A protein surface that mixes hydrophobic and charged side chains poses a double problem: a binder must cover the nonpolar groups without stranding the charges beside them. The site considered here, on the DNA polymerase beta domain protein region from Methanoplanus, is such a surface, largely helical and rich in leucine, aromatic residues and arginine.

The target sequence is MYSPEKLNESDLTDDEKELVKSVCEELMAYPFVMAVYLFGSHAKCCSKPYSDIDIAVLLREPAERNEIETAGSYSSKVLDVEIFSLMPITVKMGIIYDGILLFSRDSRYLRDITRANLLEYFDSEPMRRRVNKRFISSFSLK

The starting design, a 73-residue minibinder, is QAEQIVTQIAQLKEDKEDLAEVMDRLLEFFKRNPDAYDAFSEEDFSRLYDIMAESLGEDEADEFMDKAKAIRQ

Here is the predicted structure of the unmutated complex.
Amino acid sequence: MYSPEKLNESDLTDDEKELVKSVCEELMAYPFVMAVYLFGSHAKCCSKPYSDIDIAVLLREPAERNEIETAGSYSSKVLDVEIFSLMPITVKMGIIYDGILLFSRDSRYLRDITRANLLEYFDSEPMRRRVNKRFISSFSLK
Amino acid sequence: QAEQIVTQIAQLKEDKEDLAEVMDRLLEFFKRNPDAYDAFSEEDFSRLYDIMAESLGEDEADEFMDKAKAIRQ
């Protein structure tokens, strides 16, 4: 599935949309690229002048170092390409929720990622942040 | 944030085993975080019920709701 028309839901300019389409089309030609999202301020229609364009790339796991480097090589002065699996859980959950899915190779991989994110969220990150803020209390409770 | 969780759970409707696993873990999450339970609206729980009933059946959906209410005390 490749849905470049979904960029019309963003606040990207026409020139920026063509840039994102070009980058997405190059990325999706690699068999190890499983999905591409537009995320961040442009996807949420709250960008500012000089806001970078944020692209998240889902790679087939386990990803090799050269595959990570290849995907990341599409970053430029105006466009950031980030590897989804290396992001914090709260960022990953936000991307799935209100990012714009441009390309997916296999809907099963998206479901696997969604499941993994939910399990990670339920198991650790919100609890860990609360415990850290109550550092002394956590020590006294064992 | 509850709306995010429910929307992502809805993406698992086609996968009964994955949905069941995630819903069990959600109950454990509610046990550890009562405030998280209170953040889910009646609409959020209604959506969860519908998702479970469609994928896993009404008996599983009813059981989930009973367990979640029991956590609330």

All structures and effects on binding described here are computational predictions, and none has been measured. Residues numbered 90 and above belong to the target, and lower numbers to the binder. Initially, binder helix 1 runs across target Met93, Tyr97, Leu118 and Tyr121, a loop passes Arg111, and helix 2 covers Arg115, Leu119 and Phe122. Each variant is made from, and compared with, the best design so far, called the parent sequence.

The variant p.Leu12Phe/p.Arg32Ile ranks far lower than the parent sequence. Binder Leu12, in helix 1, originally nestles among target Arg111, Thr114 and Arg115, while Arg32, in helix 2, hydrogen-bonds to the backbone of Phe122. The variant cannot be placed reliably. A ring may crowd the first site, and isoleucine cannot make the side-chain hydrogen bond, but these effects are not separated.

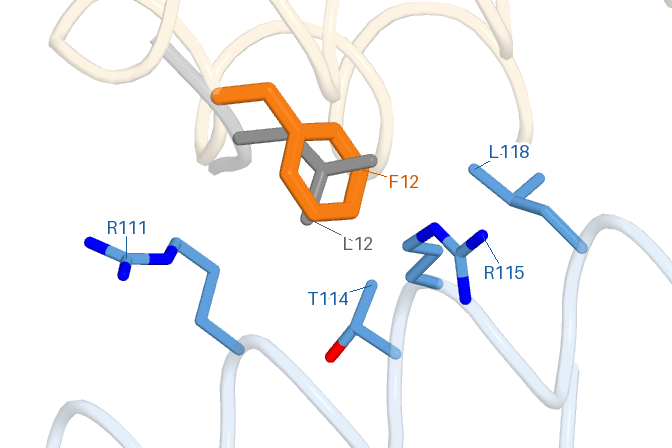
The p.Leu12Phe site with target Arg111, Thr114, Arg115 and Leu118; close-ups show the old side chain in gray, the new in orange and target residues in blue. Only one of the repeated predictions is pictured each time, with dashes for its possible hydrogen bonds; a bond that most other predictions lack is treated as absent in the text.

On its own, p.Ile9Met is predicted to be strongly deleterious. Ile9 of helix 1 rests against target Leu118, and with methionine no dependable binding mode emerges. Both are hydrophobic, so the compact, branched shape of isoleucine probably matters.

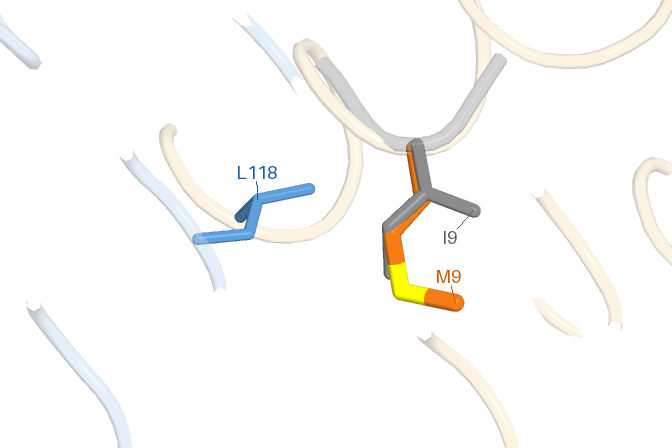
The p.Ile9Met site beside target Leu118.

With p.Asp18Leu/p.Phe29Met, predicted affinity falls sharply. In helix 2, Asp18 forms a salt bridge with target Arg115, although it lies near the like-charged Asp112, and Phe29 meets Tyr121 and Phe122. The variant gives up both a charge pair and an aromatic ring, and either loss might explain its uncertain placement.

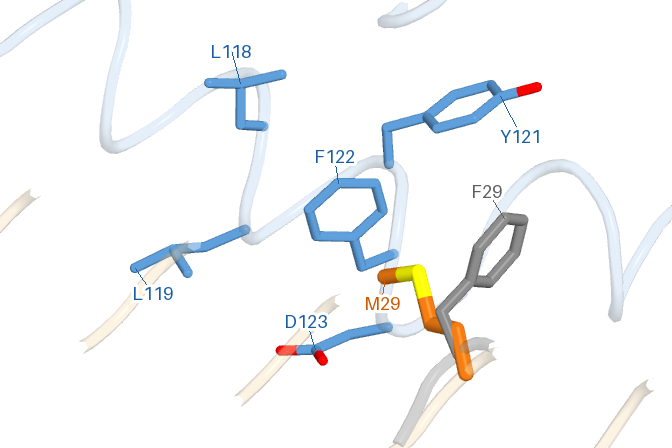
The p.Phe29Met site, overlaid on the earlier pose, with target Leu118, Leu119, Tyr121, Phe122 and Asp123.

The mutation p.Gln11Met is predicted to be beneficial. Gln11 of helix 1 hydrogen-bonds to target Thr114; methionine forgoes that bond but stays against Thr114 and also reaches Ile96. The added nonpolar contact apparently outweighs the polar one, and Met11 enters the parent sequence.

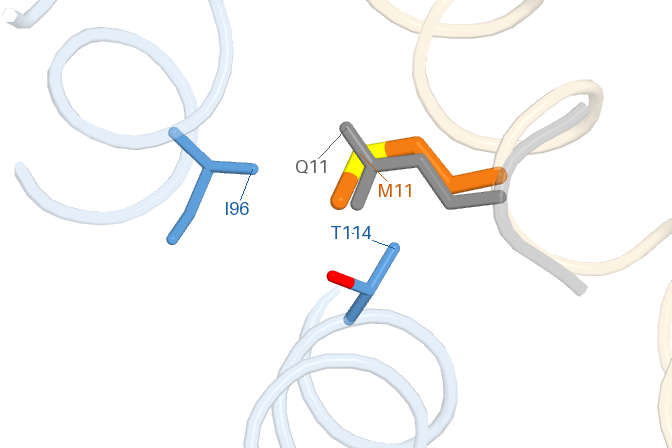
The p.Gln11Met site with target Ile96 and Thr114.

The p.Asp15Ala variant ranks far worse. Loop residue Asp15 only grazes target Arg108, yet its replacement leaves the complex without a trustworthy model. So small a contact does not explain the result, although the carboxylate may complement the nearby arginines or stabilize the loop.

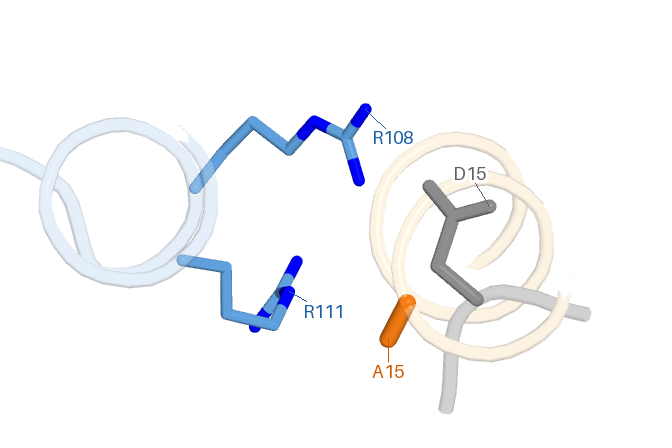
The p.Asp15Ala site, overlaid on the earlier pose, with target Arg108 and Arg111.

Predicted affinity falls with p.Glu14Tyr. The loop's Glu14 forms a salt bridge with target Arg111, whereas tyrosine finds no lasting partner. Asp15 pairs with Arg111 instead, which may soften the loss.

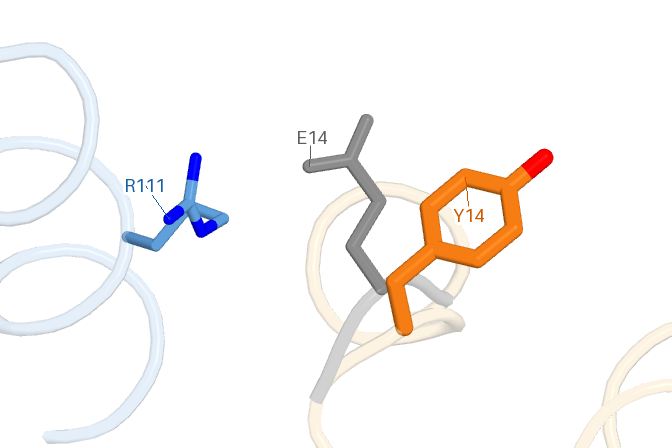
The p.Glu14Tyr site beside target Arg111.

The combination p.Gln4Leu/p.Leu12Glu is predicted to bind much worse. In helix 1, Gln4 lies against target Tyr97, and Leu12 against Arg111 and Arg115. The binder adopts a different pose in which neither new residue holds a contact. Glutamate might seem suited to arginines, but their long aliphatic stems may need a nonpolar neighbour here; its individual effect remains unresolved.

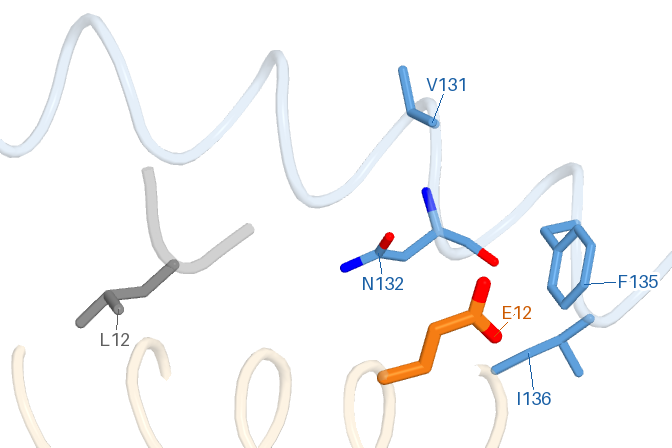
The p.Leu12Glu site, with the old binder overlaid on the new pose, near target Val131, Asn132, Phe135 and Ile136.

The variant p.Ile5Pro/p.Asp18Pro ranks lower. Ile5 loses its contact with target Tyr121 and Phe122, Asp18 loses its bridge to Arg115, and the pose changes. Proline lacks a backbone amide hydrogen and may disturb either of the two interface helices.

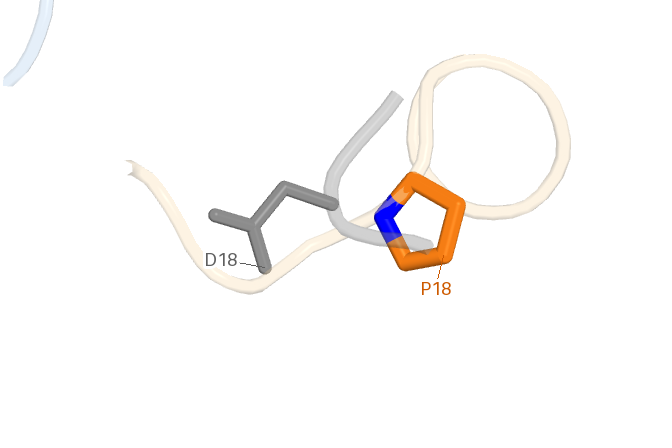
The p.Asp18Pro site, with the old binder overlaid on the new pose and no target residue close enough to draw.

For p.Ile9Gln/p.Arg25Tyr, the predicted effect is severely deleterious. Ile9 normally covers target Leu118, while Arg25 of helix 2 lies along Leu119 and Phe122 and pairs with Asp123. No reliable pose remains. Making a hydrophobic contact polar and removing a complementary charge could each contribute.

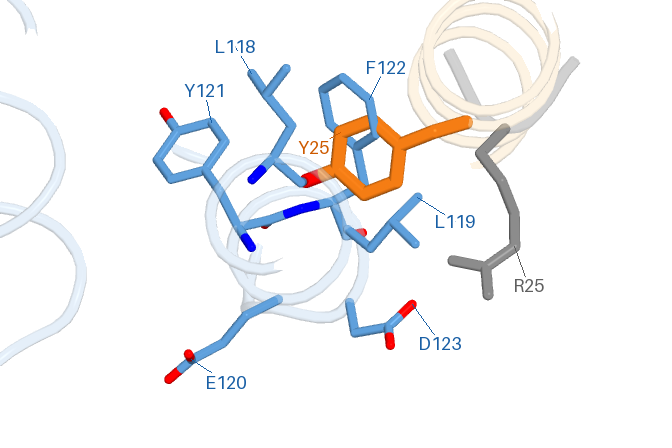
The p.Arg25Tyr site, overlaid on the earlier pose, with target residues Leu118 through Asp123.

Likewise, p.Leu12Glu/p.Phe29His ranks far below the parent sequence. Polar side chains replace the leucine against target Arg111 and Arg115 and the phenylalanine against Tyr121 and Phe122, and the binder's position becomes uncertain. Both sites may need more hydrophobic cover, though neither is tested alone.

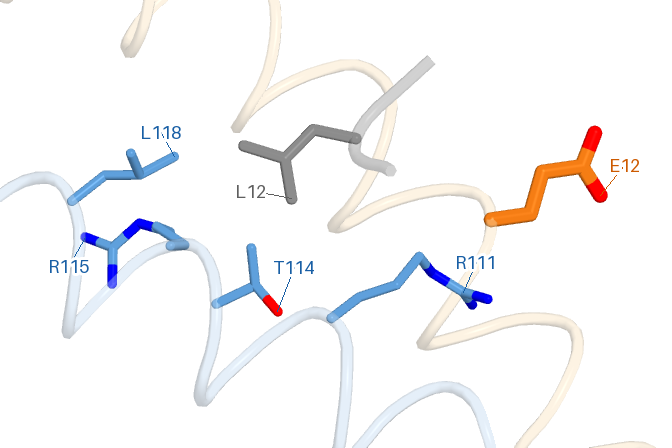
The p.Leu12Glu site, overlaid on the earlier pose, with target Arg111, Thr114, Arg115 and Leu118.

The mutation p.Asp15Glu is predicted to be neutral. Where aspartate brushes target Arg108, the longer glutamate forms a salt bridge with Arg111. Taken with the alanine result, this suggests that the negative charge matters more than its reach. The parent sequence keeps Asp15.

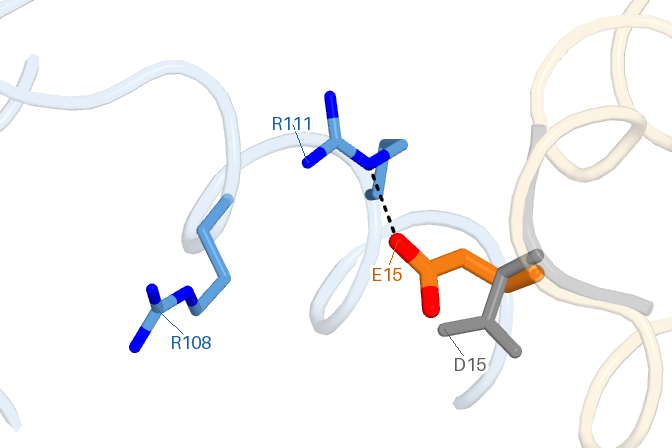
The p.Asp15Glu site with target Arg108 and Arg111.

With p.Phe29Tyr/p.Pro34Leu, predicted affinity rises. Tyr29 preserves the aromatic contacts with target Tyr121 and Phe122 and extends to Glu125, while Asp15 gains a bridge to Arg111. Position 34, in helix 3, makes no persistent contact as either residue, but could influence the fold. Credit cannot be divided, and both mutations are carried forward.

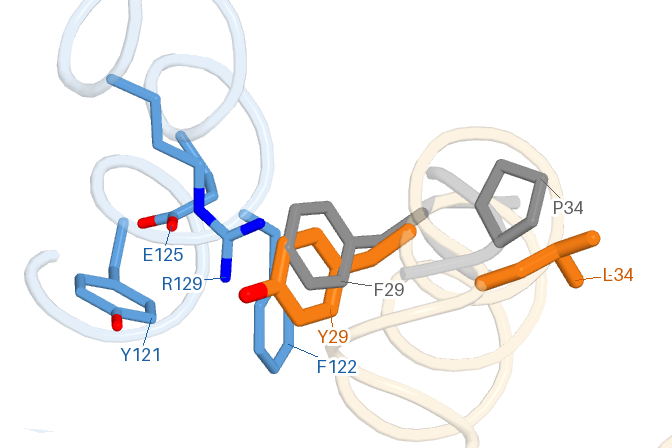
The p.Phe29Tyr/p.Pro34Leu sites with target Tyr121, Phe122, Glu125 and Arg129.

The pair p.Arg32His/p.Asp35Pro leaves the ranking essentially unchanged and is not retained. Histidine loses the hydrogen bond from Arg32 to the target's Phe122 backbone, while Pro35 in helix 3 just brushes Arg129, where aspartate had no stable contact. The hydrogen bond appears dispensable, at least in this pairing.

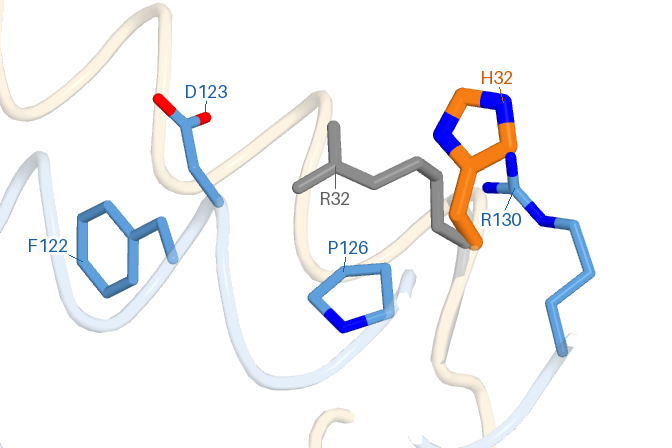
The p.Arg32His site with target Phe122, Asp123, Pro126 and Arg130.

For p.Glu60Ala, predicted affinity holds about level. Neither side chain at this helix 5 position engages the target, and the parent sequence stands.

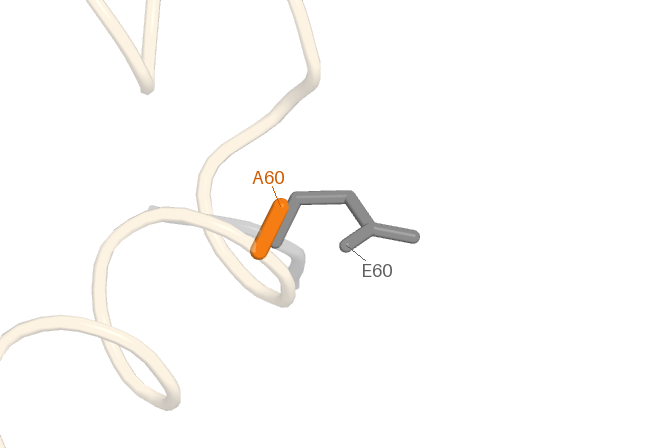
The p.Glu60Ala site, with no target residue close enough to draw.

The variant p.Gln4Met/p.Asp18Trp is predicted to bind better. Met4 keeps the contact with target Tyr97 and adds Met93. Trp18 gives up the bridge to Arg115 but spreads across Arg108, Arg111, Asp112 and Arg115, and Asp15 settles against Arg111. The indole may offer cation–π interactions, unavailable to the leucine and proline tried earlier, while removing repulsion from Asp112. Neither mutation is isolated, and both join the parent sequence.

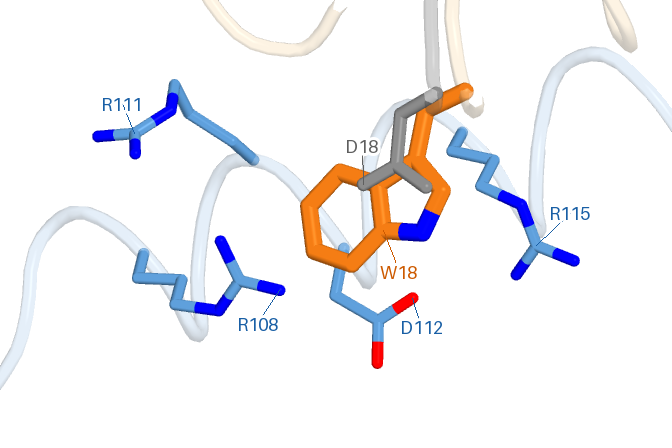
The p.Asp18Trp site with target Arg108, Arg111, Asp112 and Arg115.

The variant p.Met4Arg/p.Gln8Arg ranks much worse. Arg4 stays on target Tyr97 and gains a salt bridge with Asp98, but leaves Met93. In helix 1, Gln8 hydrogen-bonds to the Met93 backbone and contacts Ile96; Arg8 does neither, lying against Tyr97, Thr114 and Leu118. The Glu3–Tyr97 contact and Glu14–Arg111 bridge also disappear. The new charge pair seems poor compensation for this disturbed fit.

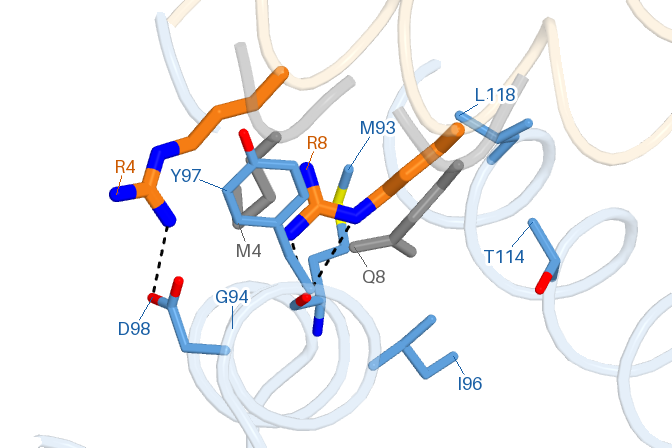
The p.Met4Arg/p.Gln8Arg sites with target Met93, Gly94, Ile96, Tyr97, Asp98, Thr114 and Leu118.

Predicted affinity drops steeply with p.Met4Arg/p.Glu21Tyr. Arg4 again leaves target Met93, now touching Gly94 and Tyr97, and position 21 in helix 2 trades its bridge to Arg115 for contact with Leu119. Trp18 slips off Arg108 and Arg111, and Asp15 no longer nestles against Arg111. Either mutation could be loosening the interface.

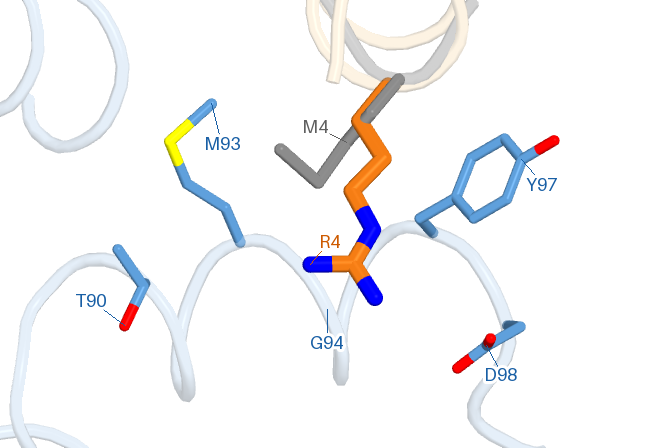
The p.Met4Arg site with target Thr90, Met93, Gly94, Tyr97 and Asp98.

The charge reversal p.Lys31Glu ranks about the same as the parent sequence and is not adopted. This helix 2 position has no sustained target contact with either charge, which probably explains its tolerance.

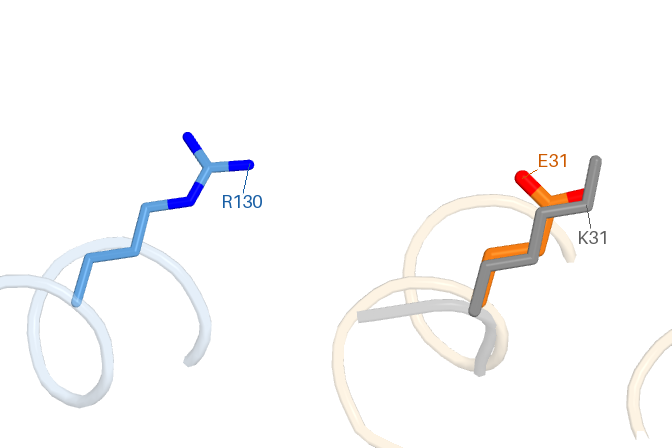
The p.Lys31Glu site near target Arg130.

The variant p.Leu12Ala/p.Asp35Glu is predicted to bind far worse. Alanine still touches target Arg115 but no longer reaches Arg111, and Glu35 loses a marginal contact with Arg129. Asp15 also parts from Arg111, and Trp18 from Arg108. Since position 35 tolerated proline earlier, the smaller residue at 12 is the likelier cause, perhaps because leucine supports the surrounding contacts.

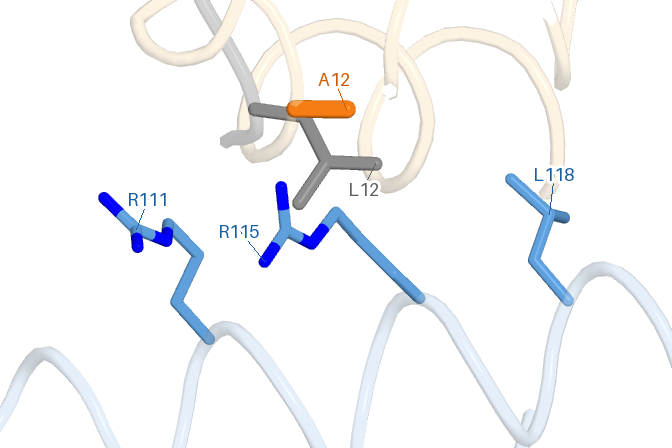
The p.Leu12Ala site with target Arg111, Arg115 and Leu118.

The best design overall is therefore p.Gln4Met/p.Gln11Met/p.Asp18Trp/p.Phe29Tyr/p.Pro34Leu, which ranks far higher than the start and has a confidently predicted interface.

Its sequence is QAEMIVTQIAMLKEDKEWLAEVMDRLLEYFKRNLDAYDAFSEEDFSRLYDIMAESLGEDEADEFMDKAKAIRQ

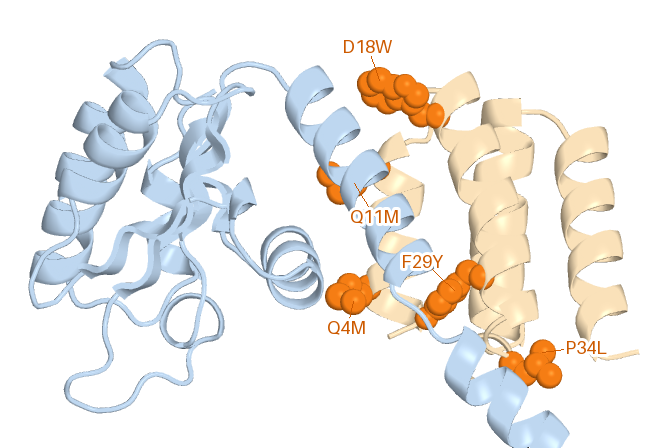
The final complex, with the target in pale blue, the binder in pale orange and side chains that differ from the start as orange spheres.

The predictions favor a binder whose first helix presents well-fitted nonpolar side chains: Met4 at target Met93 and Tyr97, Ile5 at Tyr121 and Phe122, Ile9 at Leu118, Met11 at Ile96 and Thr114, and Leu12 at Arg111 and Arg115. Among them, Gln8 supplies a hydrogen bond to the Met93 backbone. Around the target's arginines, the favored arrangement combines carboxylates at binder positions 14, 15 and 21 with tryptophan at 18. Further along, Arg25 pairs with Asp123, while Leu26 and Tyr29 cover Phe122. Positions 31, 32, 35 and 60 appear more tolerant.

The predictions disfavor methionine at 9 and loss of the loop's negative charges. On weaker evidence from paired mutations, they also disfavor replacing Leu12, arginine at 4 or 8, methionine or histidine at 29, and proline in the interface helices.